# Antibody Fv replacements against a pyridoxamine 5'-phosphate oxidase N-terminal domain-containing protein

Target, pyridoxamine 5'-phosphate oxidase N-terminal domain-containing protein: MIPESHIDIFEKESFAHFATVMPDGTPQVTPVWVGHENGEYVLLNSAYGRRKVKNVQRDPKVGVSVVDPDDPYRYVSVRGEAELVDEGAREHIDELARRYLDVDEYPYHDEELGGRVIIRIPAENVVTSG

Starting Fv, numbered sequentially along each chain: VH: QVQLQESGPGLVKPSETLSLTCTVSGFGLLLRANHWVRQAPGKGLEWLGVIELEAKTKYNTPFTSRLTISVDTSKNQFSLKLSSVTAADTAVYYCARRELGGLRHWGQGTLVTVSS VL: EIVLTQSPDFQSVTPKEKVTITCRASQSLSKYLHWYQQKPDQSPKLLIKHISESLSGIPSRFSGSGSGTDFTLTINSLEAEDAATYYCQQSKKIPLTFGQGTKLEIK

All structures and binding effects here are computed predictions, not measurements.

1. If light-chain Ser91Tyr is built into the starting Fv, the first template, the target is predicted to find it a far looser partner. Ser91 hydrogen-bonds to both the backbone and side chain of target Asp102. The mutant cannot be placed reliably on the target, probably because a ring does not fit where the small hydroxyl sits. Serine stays.

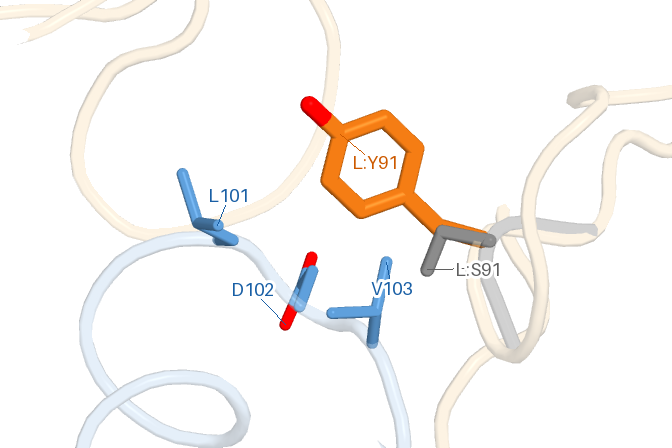
Light-chain Ser91Tyr, old side chain gray and new orange, with target Leu101, Asp102 and Val103 in blue. Dashes in these pictures mark polar contacts in a single prediction; the text follows the consensus of the predictions, so the two can differ.

2. Status of light-chain Lys92Arg: predicted affinity roughly retained from the template. Both residues rest against target Asp104 and share a backbone hydrogen bond with it. Arginine adds a salt bridge to that aspartate without evident benefit, so lysine stays.

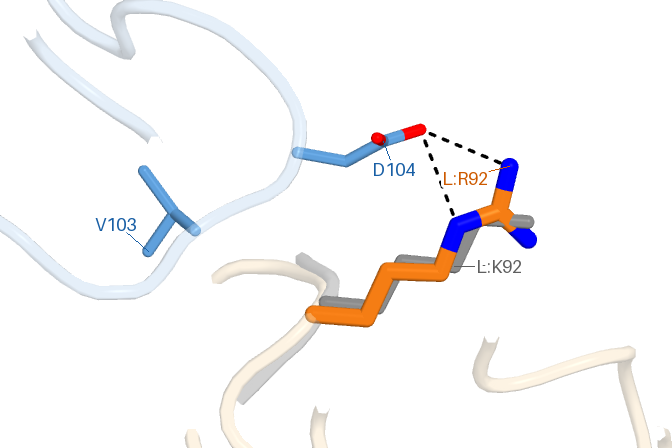
Light-chain Lys92Arg with target Val103 and Asp104.

3. Heavy-chain Gly102His versus the template: about equivalent in modelled binding. This CDR-H3 glycine only grazes target Asp102, and histidine finds no lasting contact. Heavy-chain Leu100 loses its packing against target Glu13, apparently at little cost. The replacement is not kept.

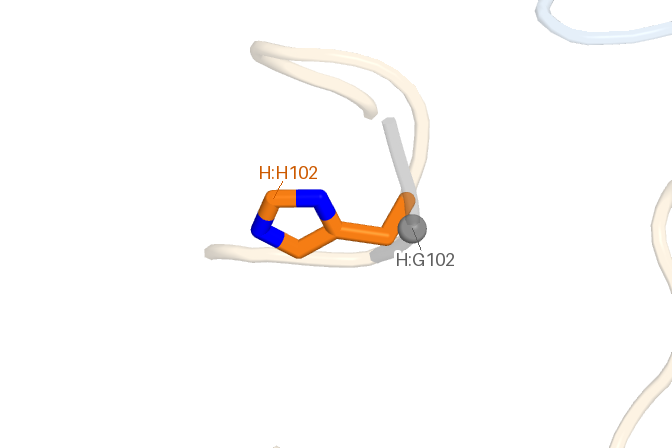
Heavy-chain Gly102His, with no target residue near enough to draw.

4. Heavy-chain Arg98Val places far above the template in predicted binding. Arginine forms a salt bridge with target Glu13, hydrogen-bonds to the backbone of target Tyr100 and lies against target Leu101 and Asp102. Valine merely brushes the last two, but heavy-chain Leu53 gains packing against target Phe15 and Pro31, and heavy-chain Arg32 against target Glu13. Removing the long side chain may let neighboring loops settle closer. This mutant becomes the template.

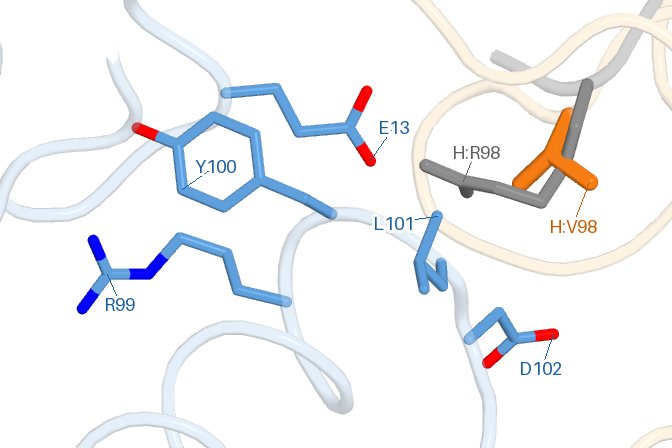
Heavy-chain Arg98Val with target Glu13, Tyr100, Leu101 and Asp102.

5. With heavy-chain Gly101Ser, the target is expected to find the Fv a looser partner. Both residues make only glancing contact with target Glu13 and Asp102, but heavy-chain Arg32 loses its packing against Glu13. CDR-H3 may depend on glycine's small size or backbone freedom here. Glycine stays.

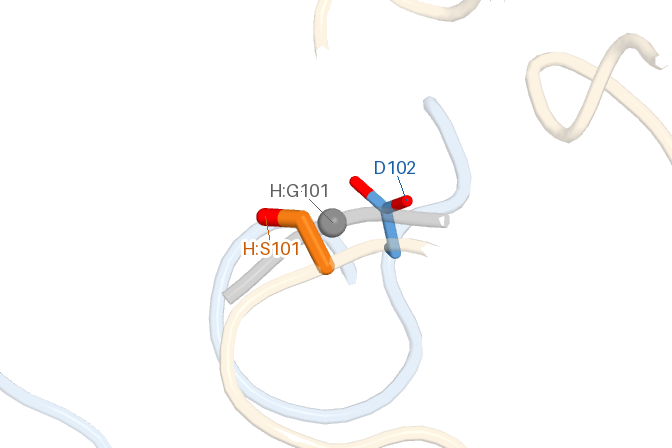
Heavy-chain Gly101Ser with target Asp102.

6. Status of light-chain Tyr32Ala: predicted affinity greatly diminished versus the template. The CDR-L1 tyrosine lies across target Asp102, Val103 and Asp104, and the mutant has no trustworthy bound arrangement. A methyl group presumably cannot replace the ring's broad surface. Tyrosine stays.

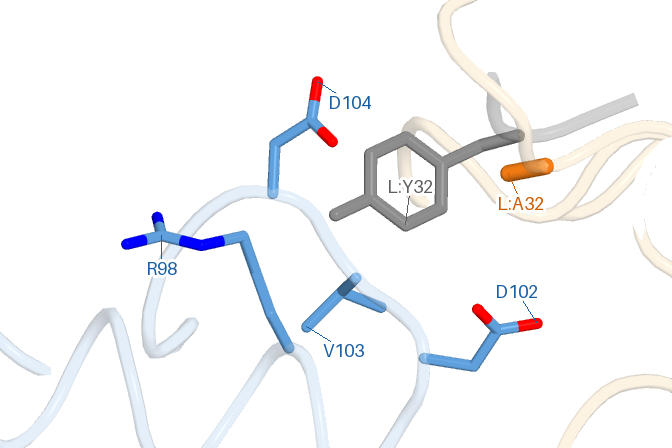
Light-chain Tyr32Ala with target Arg98, Asp102, Val103 and Asp104.

7. Heavy-chain Arg32Gln versus the template: stronger, as modelled. Glutamine keeps this CDR-H1 position against target Phe15 but gives up arginine's packing and salt bridge with target Glu13. Heavy-chain Val98 now sits against target Asp102, suggesting that a shorter, neutral side chain allows a fit worth more than the ion pair. This mutant becomes the template.

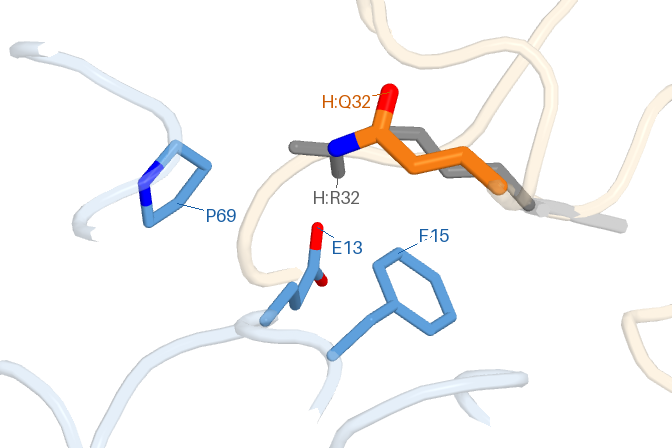
Heavy-chain Arg32Gln with target Glu13, Phe15 and Pro69.

8. Computed binding puts heavy-chain Phe27Val far below the template. Phenylalanine only skims target Pro69 and valine holds no steady contact, a difference too small to explain the result. Despite some gains elsewhere, heavy-chain Leu53 loses target Phe15 and Pro31, and heavy-chain Lys56 loses its hydrogen bond to target Tyr106. The ring may support the shape of the loops, and it stays.

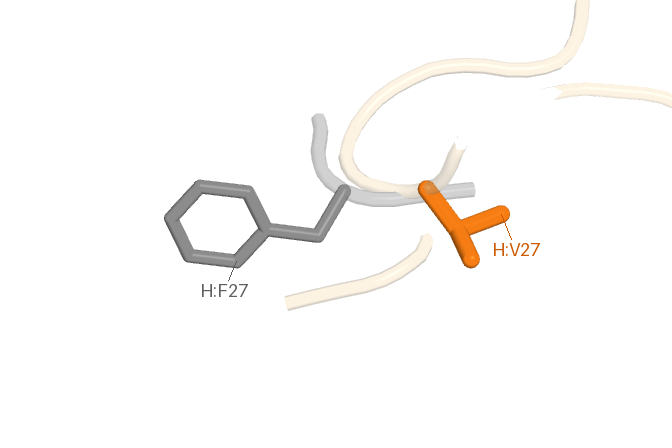
Heavy-chain Phe27Val, with the old binder laid onto the new pose and no target residue near enough to draw.

9. If heavy-chain Glu99Arg is introduced, the target is predicted to find the Fv a tighter partner. Glutamate sits near the like charge of target Asp70, whereas arginine forms salt bridges with both Asp70 and target Glu13. Turning repulsion into attraction probably outweighs its closeness to target Lys12. Heavy-chain Phe27 and Leu29 gain contact with target Asp71 and Glu13 respectively, while heavy-chain Gln32 trades target Phe15 for a hydrogen bond to the backbone of target Tyr100. This mutant becomes the template.

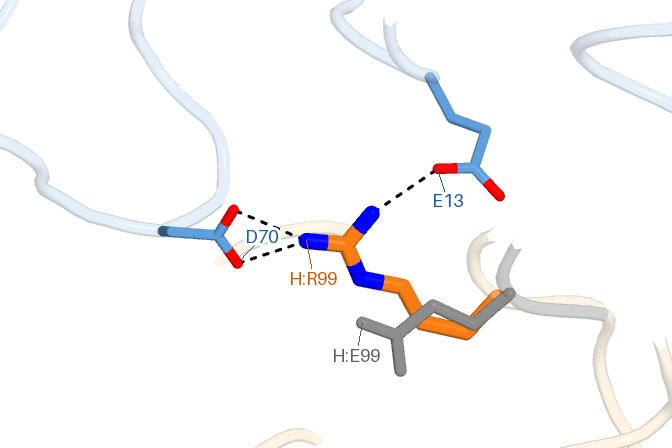
Heavy-chain Glu99Arg with target Glu13 and Asp70.

10. Status of heavy-chain Gly101Leu: computed affinity sharply reduced from the template. Glycine lies at the fringe of target Glu13 and Asp102, and the mutant yields no dependable complex. Together with the milder loss for serine, this suggests little room for a side chain. Glycine stays.

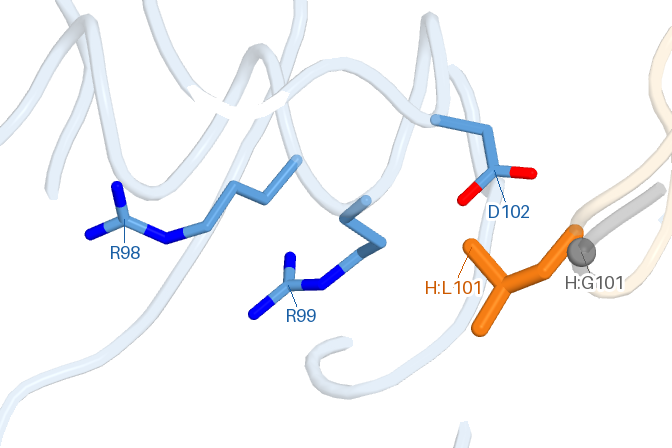
Heavy-chain Gly101Leu with target Arg98, Arg99 and Asp102.

11. Heavy-chain Arg99Asn versus the template: weaker in predicted binding. Asparagine lies against target Leu101 and forfeits the salt bridges to target Glu13 and Asp70. The Fv shifts, gaining hydrogen bonds to target Trp33 and Tyr108 but drawing heavy-chain Phe27 off target Pro69, Asp71 and Pro72. The acidic pair seems to favor a positive partner over a neutral or negative one. Arginine stays.

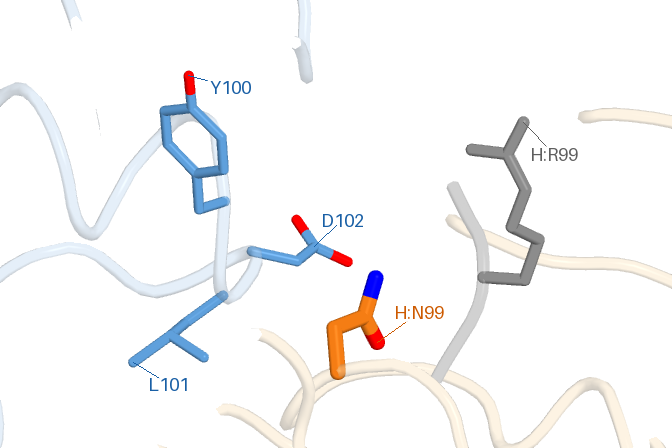
Heavy-chain Arg99Asn, with the old binder laid onto the new pose, beside target Tyr100, Leu101 and Asp102.

12. Modelling places heavy-chain Lys58Leu below the template. Leucine preserves this CDR-H2 position's packing against target Pro107 and Tyr108, but loses the hydrogen bond to the Pro107 backbone and the salt bridge to target Glu111. Heavy-chain Glu54 gains a salt bridge to target Lys52, apparently not enough to make up for the missing amine. Lysine stays.

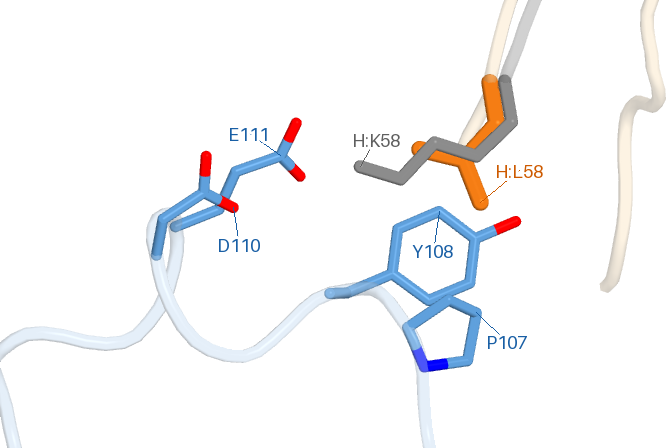
Heavy-chain Lys58Leu with target Pro107, Tyr108, Asp110 and Glu111.

13. Given heavy-chain Leu31Phe, the target is expected to find the Fv an essentially unchanged partner. Both side chains cover target Phe15 and Pro31, and phenylalanine also reaches target His17. Leucine seems sufficient for this hydrophobic patch, and it stays.

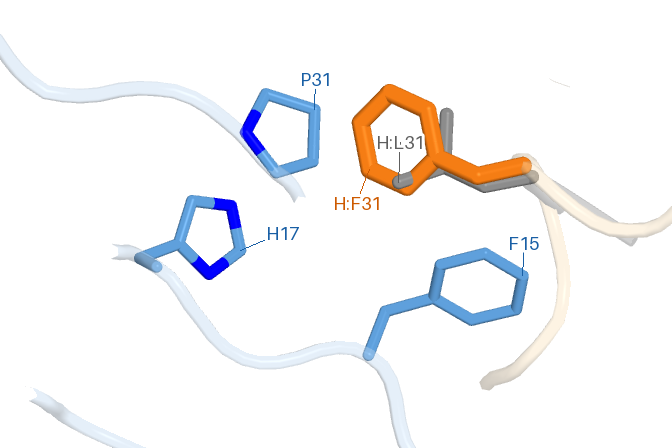
Heavy-chain Leu31Phe with target Phe15, His17 and Pro31.

14. Status of light-chain Tyr32His: predicted affinity diminished versus the template. Histidine still rests on target Val103 and Asp104, but hydrogen-bonds to target Asp102 instead of packing against it, and light-chain His50 also loses its packing there. The loss is milder than with alanine, consistent with a smaller ring doing part of tyrosine's job. Tyrosine stays.

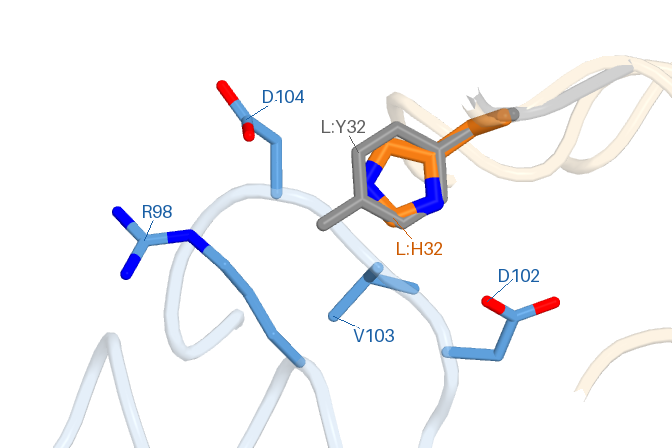
Light-chain Tyr32His with target Arg98, Asp102, Val103 and Asp104.

The best design carries heavy-chain Arg32Gln/Arg98Val/Glu99Arg. Its interface is modelled with confidence, and it is predicted to bind far better than the starting Fv.

Final Fv: VH: QVQLQESGPGLVKPSETLSLTCTVSGFGLLLQANHWVRQAPGKGLEWLGVIELEAKTKYNTPFTSRLTISVDTSKNQFSLKLSSVTAADTAVYYCARVRLGGLRHWGQGTLVTVSS VL: EIVLTQSPDFQSVTPKEKVTITCRASQSLSKYLHWYQQKPDQSPKLLIKHISESLSGIPSRFSGSGSGTDFTLTINSLEAEDAATYYCQQSKKIPLTFGQGTKLEIK

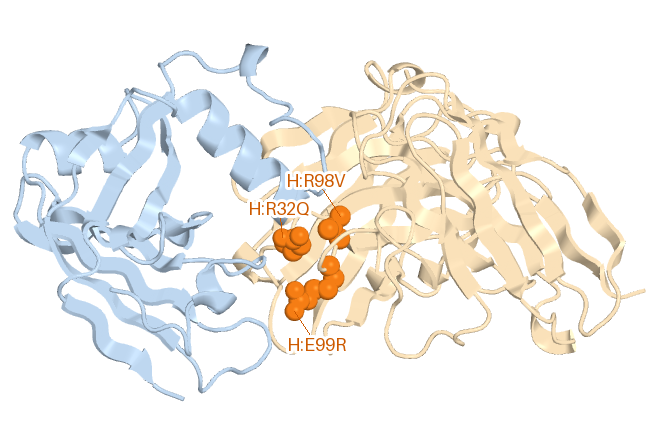
The final complex, target pale blue and binder pale orange, with side chains that differ from the start as orange spheres.

The predictions favor a binder that surrounds target Asp102 with hydrogen bonds, here from light-chain His34, His50 and a small Ser91, plus the backbone of heavy-chain Gly102. A broad ring at light-chain 32 covers the same stretch, with tyrosine the best of those tried.

On the heavy chain, placement of charge appears to matter more than the mere presence of a salt bridge. Arginine is favored at 99, where it reaches target Glu13 and Asp70, and lysine at 58, beside target Glu111. Shorter, neutral residues do better than arginine at heavy-chain 32 and 98. Hydrophobic side chains at heavy-chain 31 and 53 cover target Phe15 and Pro31, while heavy-chain Phe27 lies along target Pro69 to Pro72.

The predictions argue against adding a side chain at heavy-chain Gly101, putting bulk at light-chain 91, shrinking the rings at heavy-chain 27 or light-chain 32, and removing the positive charge at heavy-chain 58 or 99.